# Designing a Minibinder Against a MerR Family Regulator

How can a small protein pair with an exposed strand, cover nonpolar side chains and accommodate a mixture of charges, all at one site? That is the problem posed by this target, a bacterial MerR family transcriptional regulator.

Target sequence: MAKRAPEPKNGTMRIGEAAELLGVSADTLRRWETSGRIRLRRSAGGQRLISLAEVRRVQRERRPARDRPIVAQSARNRFPGFVTRVERDRVAAVVEVQAGPHRLVSLMTAEAAVELGLRPGSRVVCVVKATNVVVEVPADR

Starting 66-residue binder: SSNLWINFGDKGALQIIRSPGSSSRKFTERDKREVMEEVRKTFPGASKRILDRVEEILQEVVELSQ

Backbone model:
Amino acid sequence: MAKRAPEPKNGTMRIGEAAELLGVSADTLRRWETSGRIRLRRSAGGQRLISLAEVRRVQRERRPARDRPIVAQSARNRFPGFVTRVERDRVAAVVEVQAGPHRLVSLMTAEAAVELGLRPGSRVVCVVKATNVVVEVPADR
Amino acid sequence: SSNLWINFGDKGALQIIRSPGSSSRKFTERDKREVMEEVRKTFPGASKRILDRVEEILQEVVELSQ
Repeated sequence: MAKRAPEPKNGTMRIGEAAELLGVSADTLRRWETSGRIRLRRSAGGQRLISLAEVRRVQRERRPARDRPIVAQSARNRFPGFVTRVERDRVAAVVEVQAGPHRLVSLMTAEAAVELGLRPGSRVVCVVKATNVVVEVPADR
Repeated sequence: SSNLWINFGDKGALQIIRSPGSSSRKFTERDKREVMEEVRKTFPGASKRILDRVEEILQEVVELSQ
């Protein structure tokens, strides 16, 4: 079952729900309030709330480095990003992705690219199997 | 200055990962030719346009690793 962030009620949501939606910790959101980067409000019961508009603003500012935590499994070797280019013929597709500071290129079957609905702007997570990660030690300089 | 990661996946998929930072590995013209050979074997019906794009990307890797 895919995890889904709860929908906000009355145009606001609790800070824990917003943290989950934004892919950060609640402590991060508190730190952002302290630094003036976001605005929080309090409910009648003293709970920290954030408006939907504020959440949407933060999401826009964090694109493309933001990934939603839809899967709470291992984050190792996962690179959330967005598709920058797709070159496809009937056989193969070259899919180019920007994932934070990383540029990734995936060559796949055309059928796979179509089934995934990949287009420029698509938000994706690139996954690299552990056995495909090469670890090198740079020379001491 | 970027880290470069080039892998063939278990199913023959090519993965190229480029990250900011220093690189400790040269990627040569010979390496590029070997990768292109593998791409042609894996996708024997791929068009010239697709092969040219892959080669263009690999050429960037060659130039960055010099």

The binder lays its second strand along target residues Arg103 to Leu107, and its second helix across the target's sheet. Each mutant is compared with the template, the best design so far. All structures and outcomes here come from computer prediction rather than experiment.

## 1. W5E/N7F/D31E

Is W5E/N7F/D31E worth synthesizing for tighter binding?

Probably not; predicted binding is about the same, so the template stays. In the binder's first strand, Phe7 keeps asparagine's contact with target Asn132 and adds Val128, while Glu5 only grazes Val134, as tryptophan does. Binder position 31, in the first helix, makes no lasting contact either way.

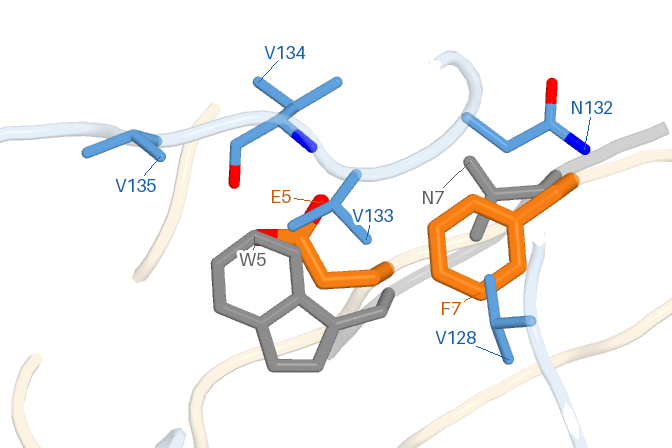
N7F and W5E near target Val128, Asn132 and Val134, with old side chains gray, new ones orange and target residues blue. Throughout, dashed lines are the polar contacts of just the one model drawn; the text goes by what most predictions agree on, which may be fewer bonds.

## 2. I17V/I57R

Is binding diminished or enhanced in I17V/I57R?

It is predicted to be diminished. The shorter Val17 loses the second strand's packing against target Leu104. In the second helix, Arg57 keeps contact with target Val105 and forms a salt bridge with Glu96, but approaches positive Arg85, which may offset that gain. The binder shifts, and its Leu14 leaves target Leu107.

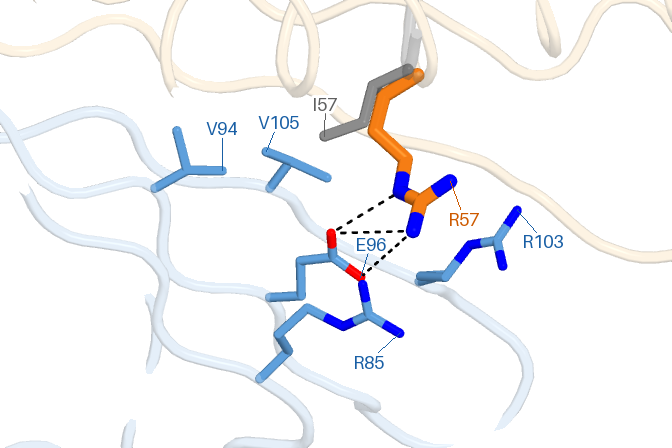
I57R beside target Arg85, Glu96 and Val105.

## 3. L14V/F43M/R49L

What happens to binding with L14V/F43M/R49L?

Predicted binding decreases. The binder shifts, and Val14 loses both packing and backbone hydrogen bonding with target Leu107. Loop residue Met43 misses target Val91, which phenylalanine reaches. In the second helix, Leu49 touches target Glu87 but cannot reproduce arginine's salt bridge to it or hydrogen bond to the Arg88 backbone.

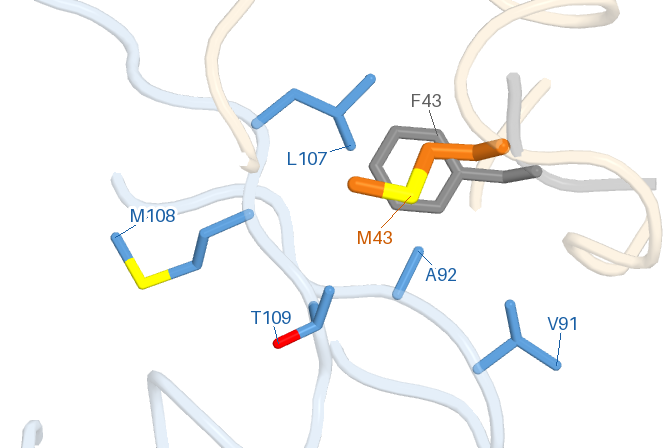
F43M beside target Val91, Ala92 and Leu107.

## 4. R18H/R49L/R53E

What is the expected effect of R18H/R49L/R53E?

It is expected to diminish binding greatly. His18 keeps the backbone hydrogen bond to target Arg103 but loses the packing, and Leu49 again forfeits the salt bridge to target Glu87. In the second helix, Glu53 pairs with target Arg85 instead of Glu96. Removing two arginines probably leaves this helix poorly matched to the target's glutamates.

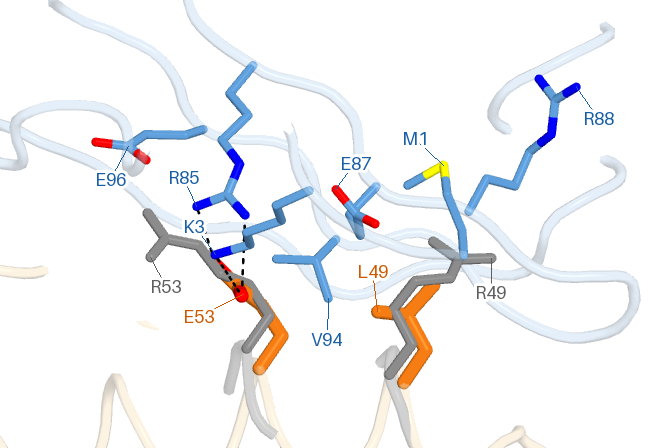
R53E and R49L near target Arg85, Glu87 and Glu96.

## 5. D10T/S19T/F43L

Would D10T/S19T/F43L bind better or worse than the template?

Worse, by prediction. Leu43 retains target Ala92 and Leu107 but loses Val91, Met108 and Thr109, suggesting that a flat ring covers this patch better. Thr19 loses serine's hydrogen bond to target His102. The binder moves, and loop residue Thr10 trades a salt bridge with target Lys129 for packing against Met108 and Thr109.

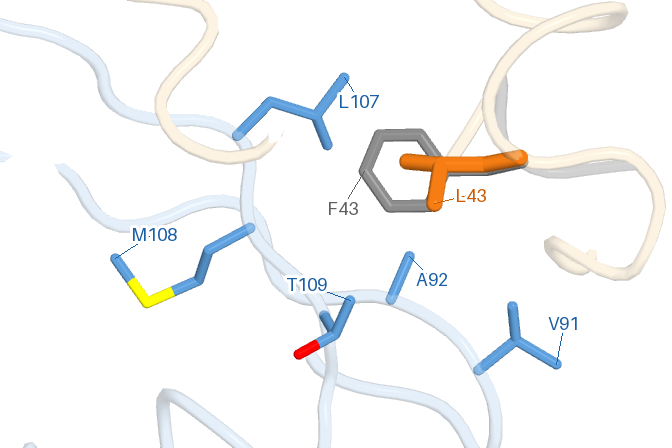
F43L beside target Ala92, Leu107 and Met108.

## 6. S24F/I57W

Does S24F/I57W weaken or strengthen the association?

It weakens the modelled association. Loop residue Phe24 loses serine's hydrogen bond to target Glu136 and its contact with Pro138. The bulkier Trp57 keeps target Val105 but leans on Arg103 instead of Glu96. Either substitution could be responsible.

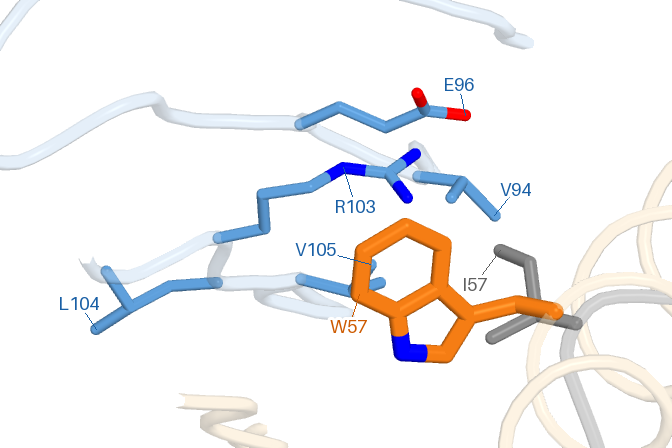
I57W near target Glu96, Arg103 and Val105.

## 7. A13N/R18F/F43Y

Is A13N/R18F/F43Y worth making if the goal is tighter binding?

Likely yes; it is predicted to bind better and becomes the template. Phe18 preserves backbone pairing and packing with target Arg103 while removing a positive charge beside it, plausibly relieving repulsion. Tyr43 covers the same target patch as phenylalanine, and Asn13, like alanine, only brushes target Leu107. No single substitution can be credited.

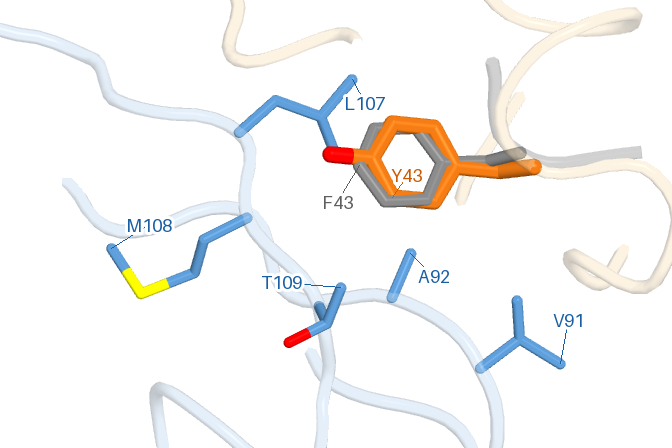
F43Y beside target Val91, Leu107 and Thr109.

## 8. D10E/L14M/A46I

Is binding diminished or enhanced in D10E/L14M/A46I?

Neither, in the prediction, so the template stays. Met14 keeps leucine's backbone bond and packing with target Leu107. Loop residue Ile46 rests against target Ala92, which alanine only skims, while binder Val54 loses target Leu107. Glu10 gives up an already faint contact with target Lys129.

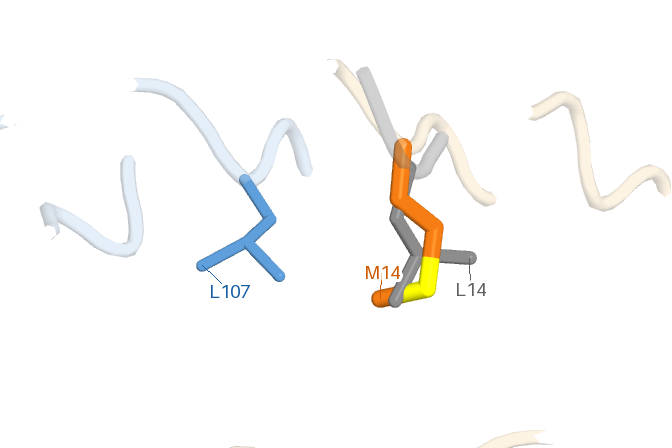
L14M beside target Leu107.

## 9. G45M/R53W/E60Y

What happens to binding when G45M/R53W/E60Y is introduced?

Predicted binding falls sharply, and the mutant cannot be placed reliably on the target. In the template, Arg53 and Glu60 form salt bridges with target Glu96 and Arg103, respectively, and loop residue Gly45 skims Asp89 and Val91. Uncharged aromatics cannot replace those bridges, a possible cause of the loss.

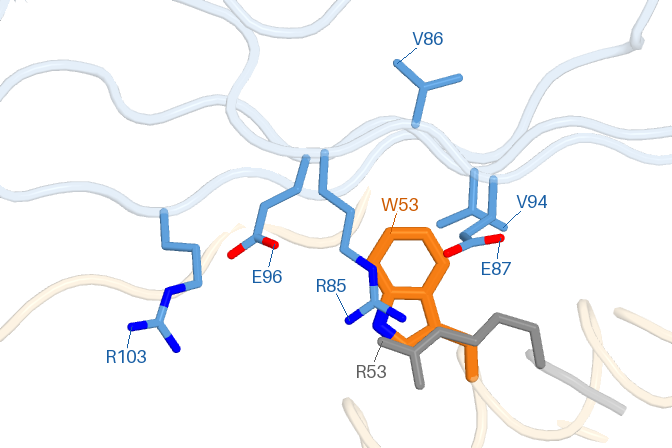
R53W near target Arg85, Glu87 and Glu96.

## 10. I6V/K11D

What effect is I6V/K11D expected to have?

It is expected to enhance binding, and it becomes the template. First-strand position 6 has no stable target contact before or after. In the following loop, Asp11 just reaches target Lys129, whereas lysine has no steady partner. Charge attraction may help, but so faint a contact leaves the gain largely unexplained.

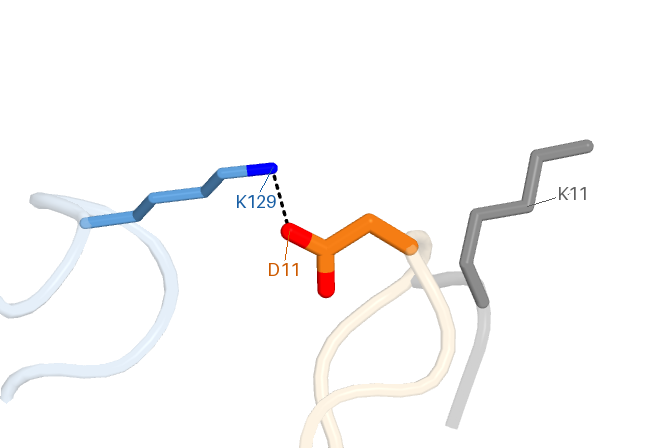
K11D near target Lys129.

## 11. L4V/N7K/Q15N

Would L4V/N7K/Q15N bind better or worse than the template?

Neither; computed binding is similar, and the template stays. Lys7 loses asparagine's hydrogen bond to target Asn132, while second-strand Asn15 gains one to Ser106, which glutamine only grazes. These changes may cancel. Binder position 4 remains out of steady contact.

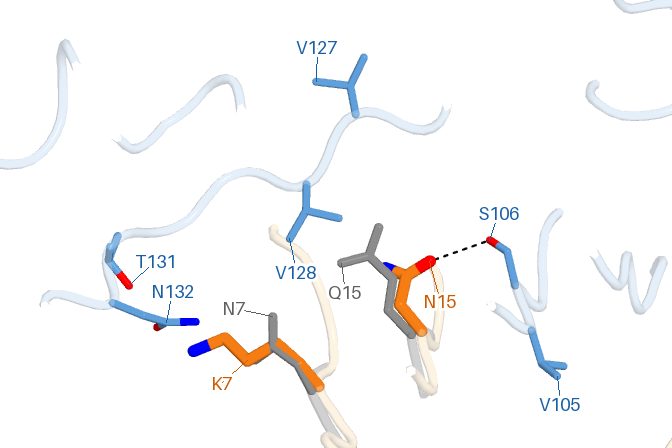
Q15N and N7K near target Ser106, Thr131 and Asn132.

## 12. N7K/T42K

Does N7K/T42K weaken or strengthen the association?

It is predicted to do neither and is not carried forward. Lys7 again gives up the hydrogen bond to target Asn132, this time without Asn15, suggesting that the bond contributes little. First-helix position 42 has no lasting contact either way, while binder Asn13 gains packing against target Met108.

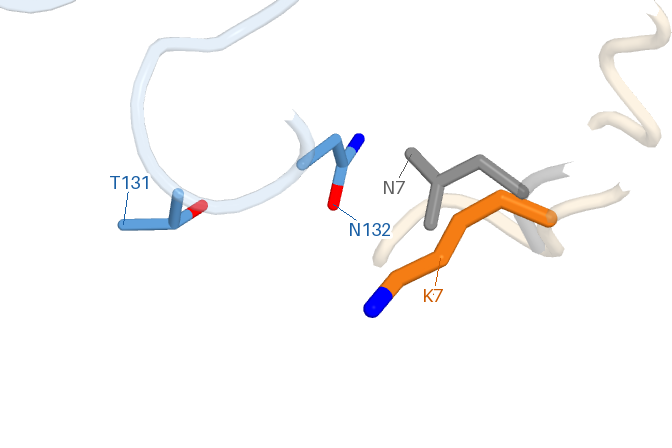
N7K beside target Thr131 and Asn132.

## 13. A46Q/R53E

Is A46Q/R53E worth synthesizing for tighter binding?

No; it is predicted to bind far worse, with no dependable bound arrangement. Glu53 cannot keep arginine's salt bridge with target Glu96 and may repel it instead. Gln46 adds polar bulk where alanine skims target Asp89, Val91 and Ala92, so it may also contribute.

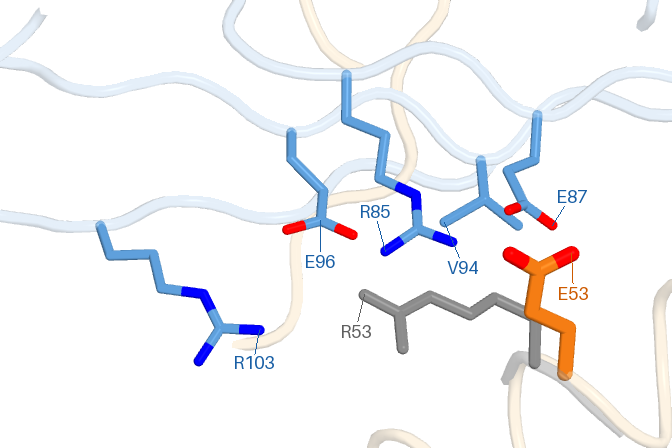
R53E near target Arg85 and Glu96, with the mutant laid onto the template's pose.

## 14. D11K/Y43F

Is binding diminished or enhanced in D11K/Y43F?

Predicted binding is diminished. In the current template, Tyr43 hydrogen-bonds to the backbone of target Leu107; phenylalanine keeps the packing but lacks the hydroxyl for that bond. Lys11 loses the light contact with target Lys129 and restores a like charge. Either reversion, or both, could explain the decline.

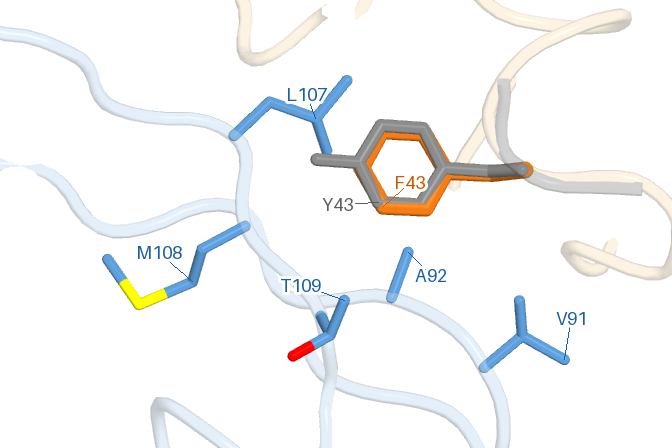
Y43F beside target Leu107, Met108 and Thr109.

## 15. G45W/S47T/R53E

What happens to binding with G45W/S47T/R53E?

Modelled binding drops steeply, and the new contacts are too uncertain to describe. Arg53's bridge to target Glu96 is again removed. Branched Thr47 might disturb serine's hydrogen bonds to target Asp89, and Trp45 might strain the loop where glycine brushes target Val91.

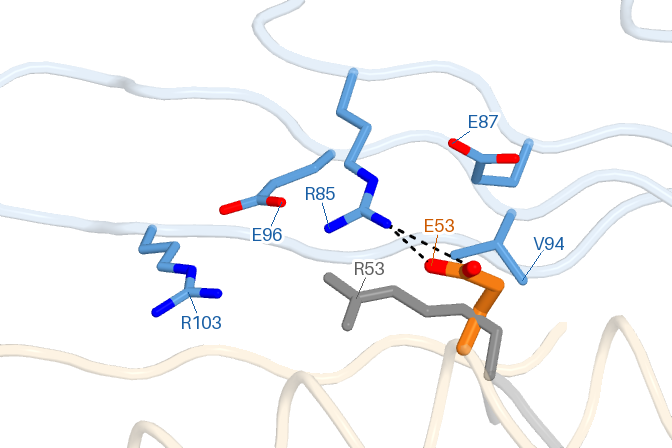
R53E near target Arg85, Glu87 and Glu96.

## 16. S19M/R25M/I50M

What is the expected effect of S19M/R25M/I50M?

It is expected to weaken binding greatly. Met19 touches target His102 without serine's hydrogen bond, and loop residue Met25 loses the salt bridge to target Glu136. Second-helix Met50 keeps isoleucine's contacts and adds target Ala92, but the binder shifts and its Arg49 loses its bonds to target Glu87 and Arg88. Added packing apparently cannot repay these polar losses.

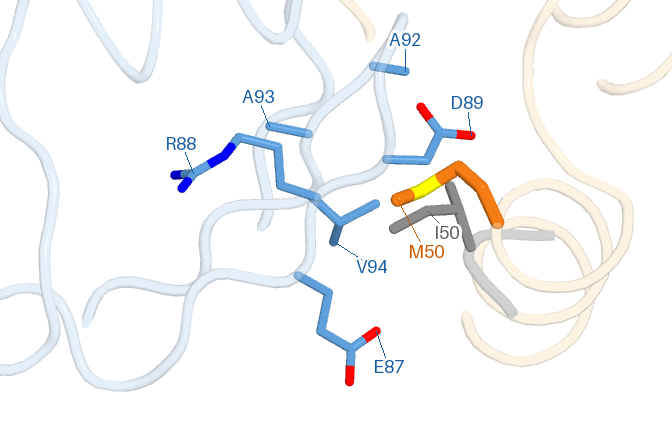
I50M among target Glu87, Asp89, Ala92 and Val94.

## 17. S24Y/R25K/A46N

Would S24Y/R25K/A46N bind better or worse than the template?

Far worse, by prediction. Lys25 keeps the positive charge but not arginine's salt bridge to target Glu136, perhaps because its reach is shorter. Tyr24 and Asn46 lose only faint contacts, and binder Val54 leaves target Leu107. These changes only partly explain so large a decline.

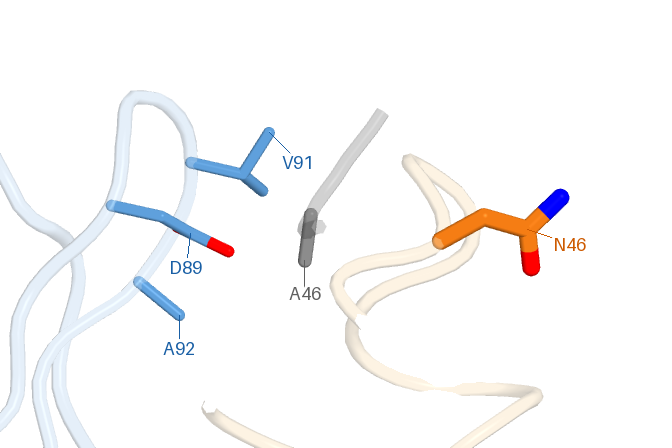
A46N near target Asp89, Val91 and Ala92.

## 18. V39M/Y43W/A46L

Does V39M/Y43W/A46L weaken or strengthen the association?

It greatly weakens the predicted association. Trp43 loses target Val91 and tyrosine's hydrogen bond to Leu107. Leu46 now presses on target Val91, and first-helix Met39 retains Leu107, while binder Arg25 and Val54 lose their target partners. Three larger side chains may crowd this patch.

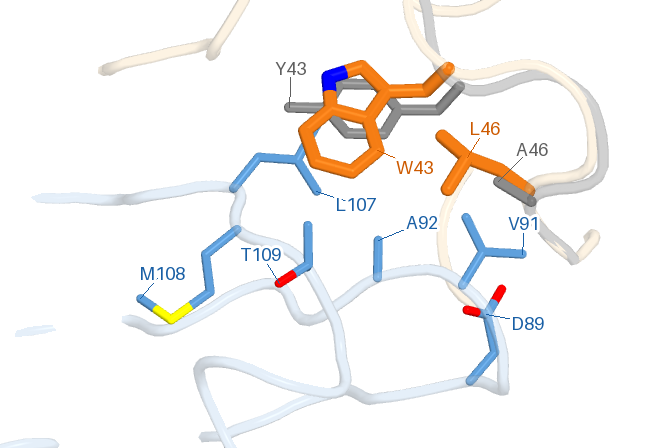
Y43W and A46L near target Val91, Ala92 and Leu107, with the old binder laid onto the new pose.

## What this target wants from a binder

The best design combines A13N/R18F/F43Y with I6V/K11D and is predicted to bind far better than the starting binder, with a confidently modelled interface.

Final sequence: SSNLWVNFGDDGNLQIIFSPGSSSRKFTERDKREVMEEVRKTYPGASKRILDRVEEILQEVVELSQ

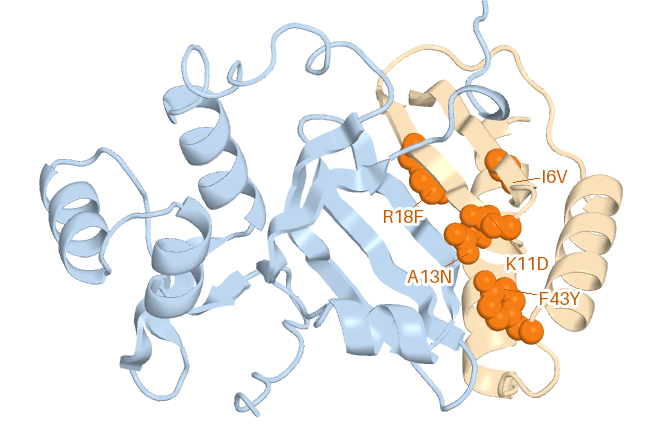
The final complex, with the target pale blue, the binder pale orange and side chains that differ from the start as orange spheres.

The predictions favor a binder strand whose residues 14, 16 and 18 pair with the backbone of target Leu107, Val105 and Arg103. Leucine or methionine suits position 14. They also favor uncharged Phe18 beside target Arg103, Asp11 near Lys129, and Tyr43 over the patch around Val91 and Leu107, although none of these substitutions is tested alone.

On the binder's second helix, the favored pattern combines nonpolar Ile50, Val54 and Ile57 with Arg49, Arg53 and Glu60, which pair with target Glu87, Glu96 and Arg103. Binder Ser19, Arg25 and Ser47 add polar links to target His102, Glu136 and Asp89. Binder position 7 appears tolerant.

The predictions argue against replacing binder Arg53 or Arg25, since every mutant that does so fares far worse. Replacing Ile57 with arginine or tryptophan, or placing methionine, leucine or tryptophan at position 43, also accompanies losses. Overall, they favor matched charges and preserved hydrogen bonds over added bulk.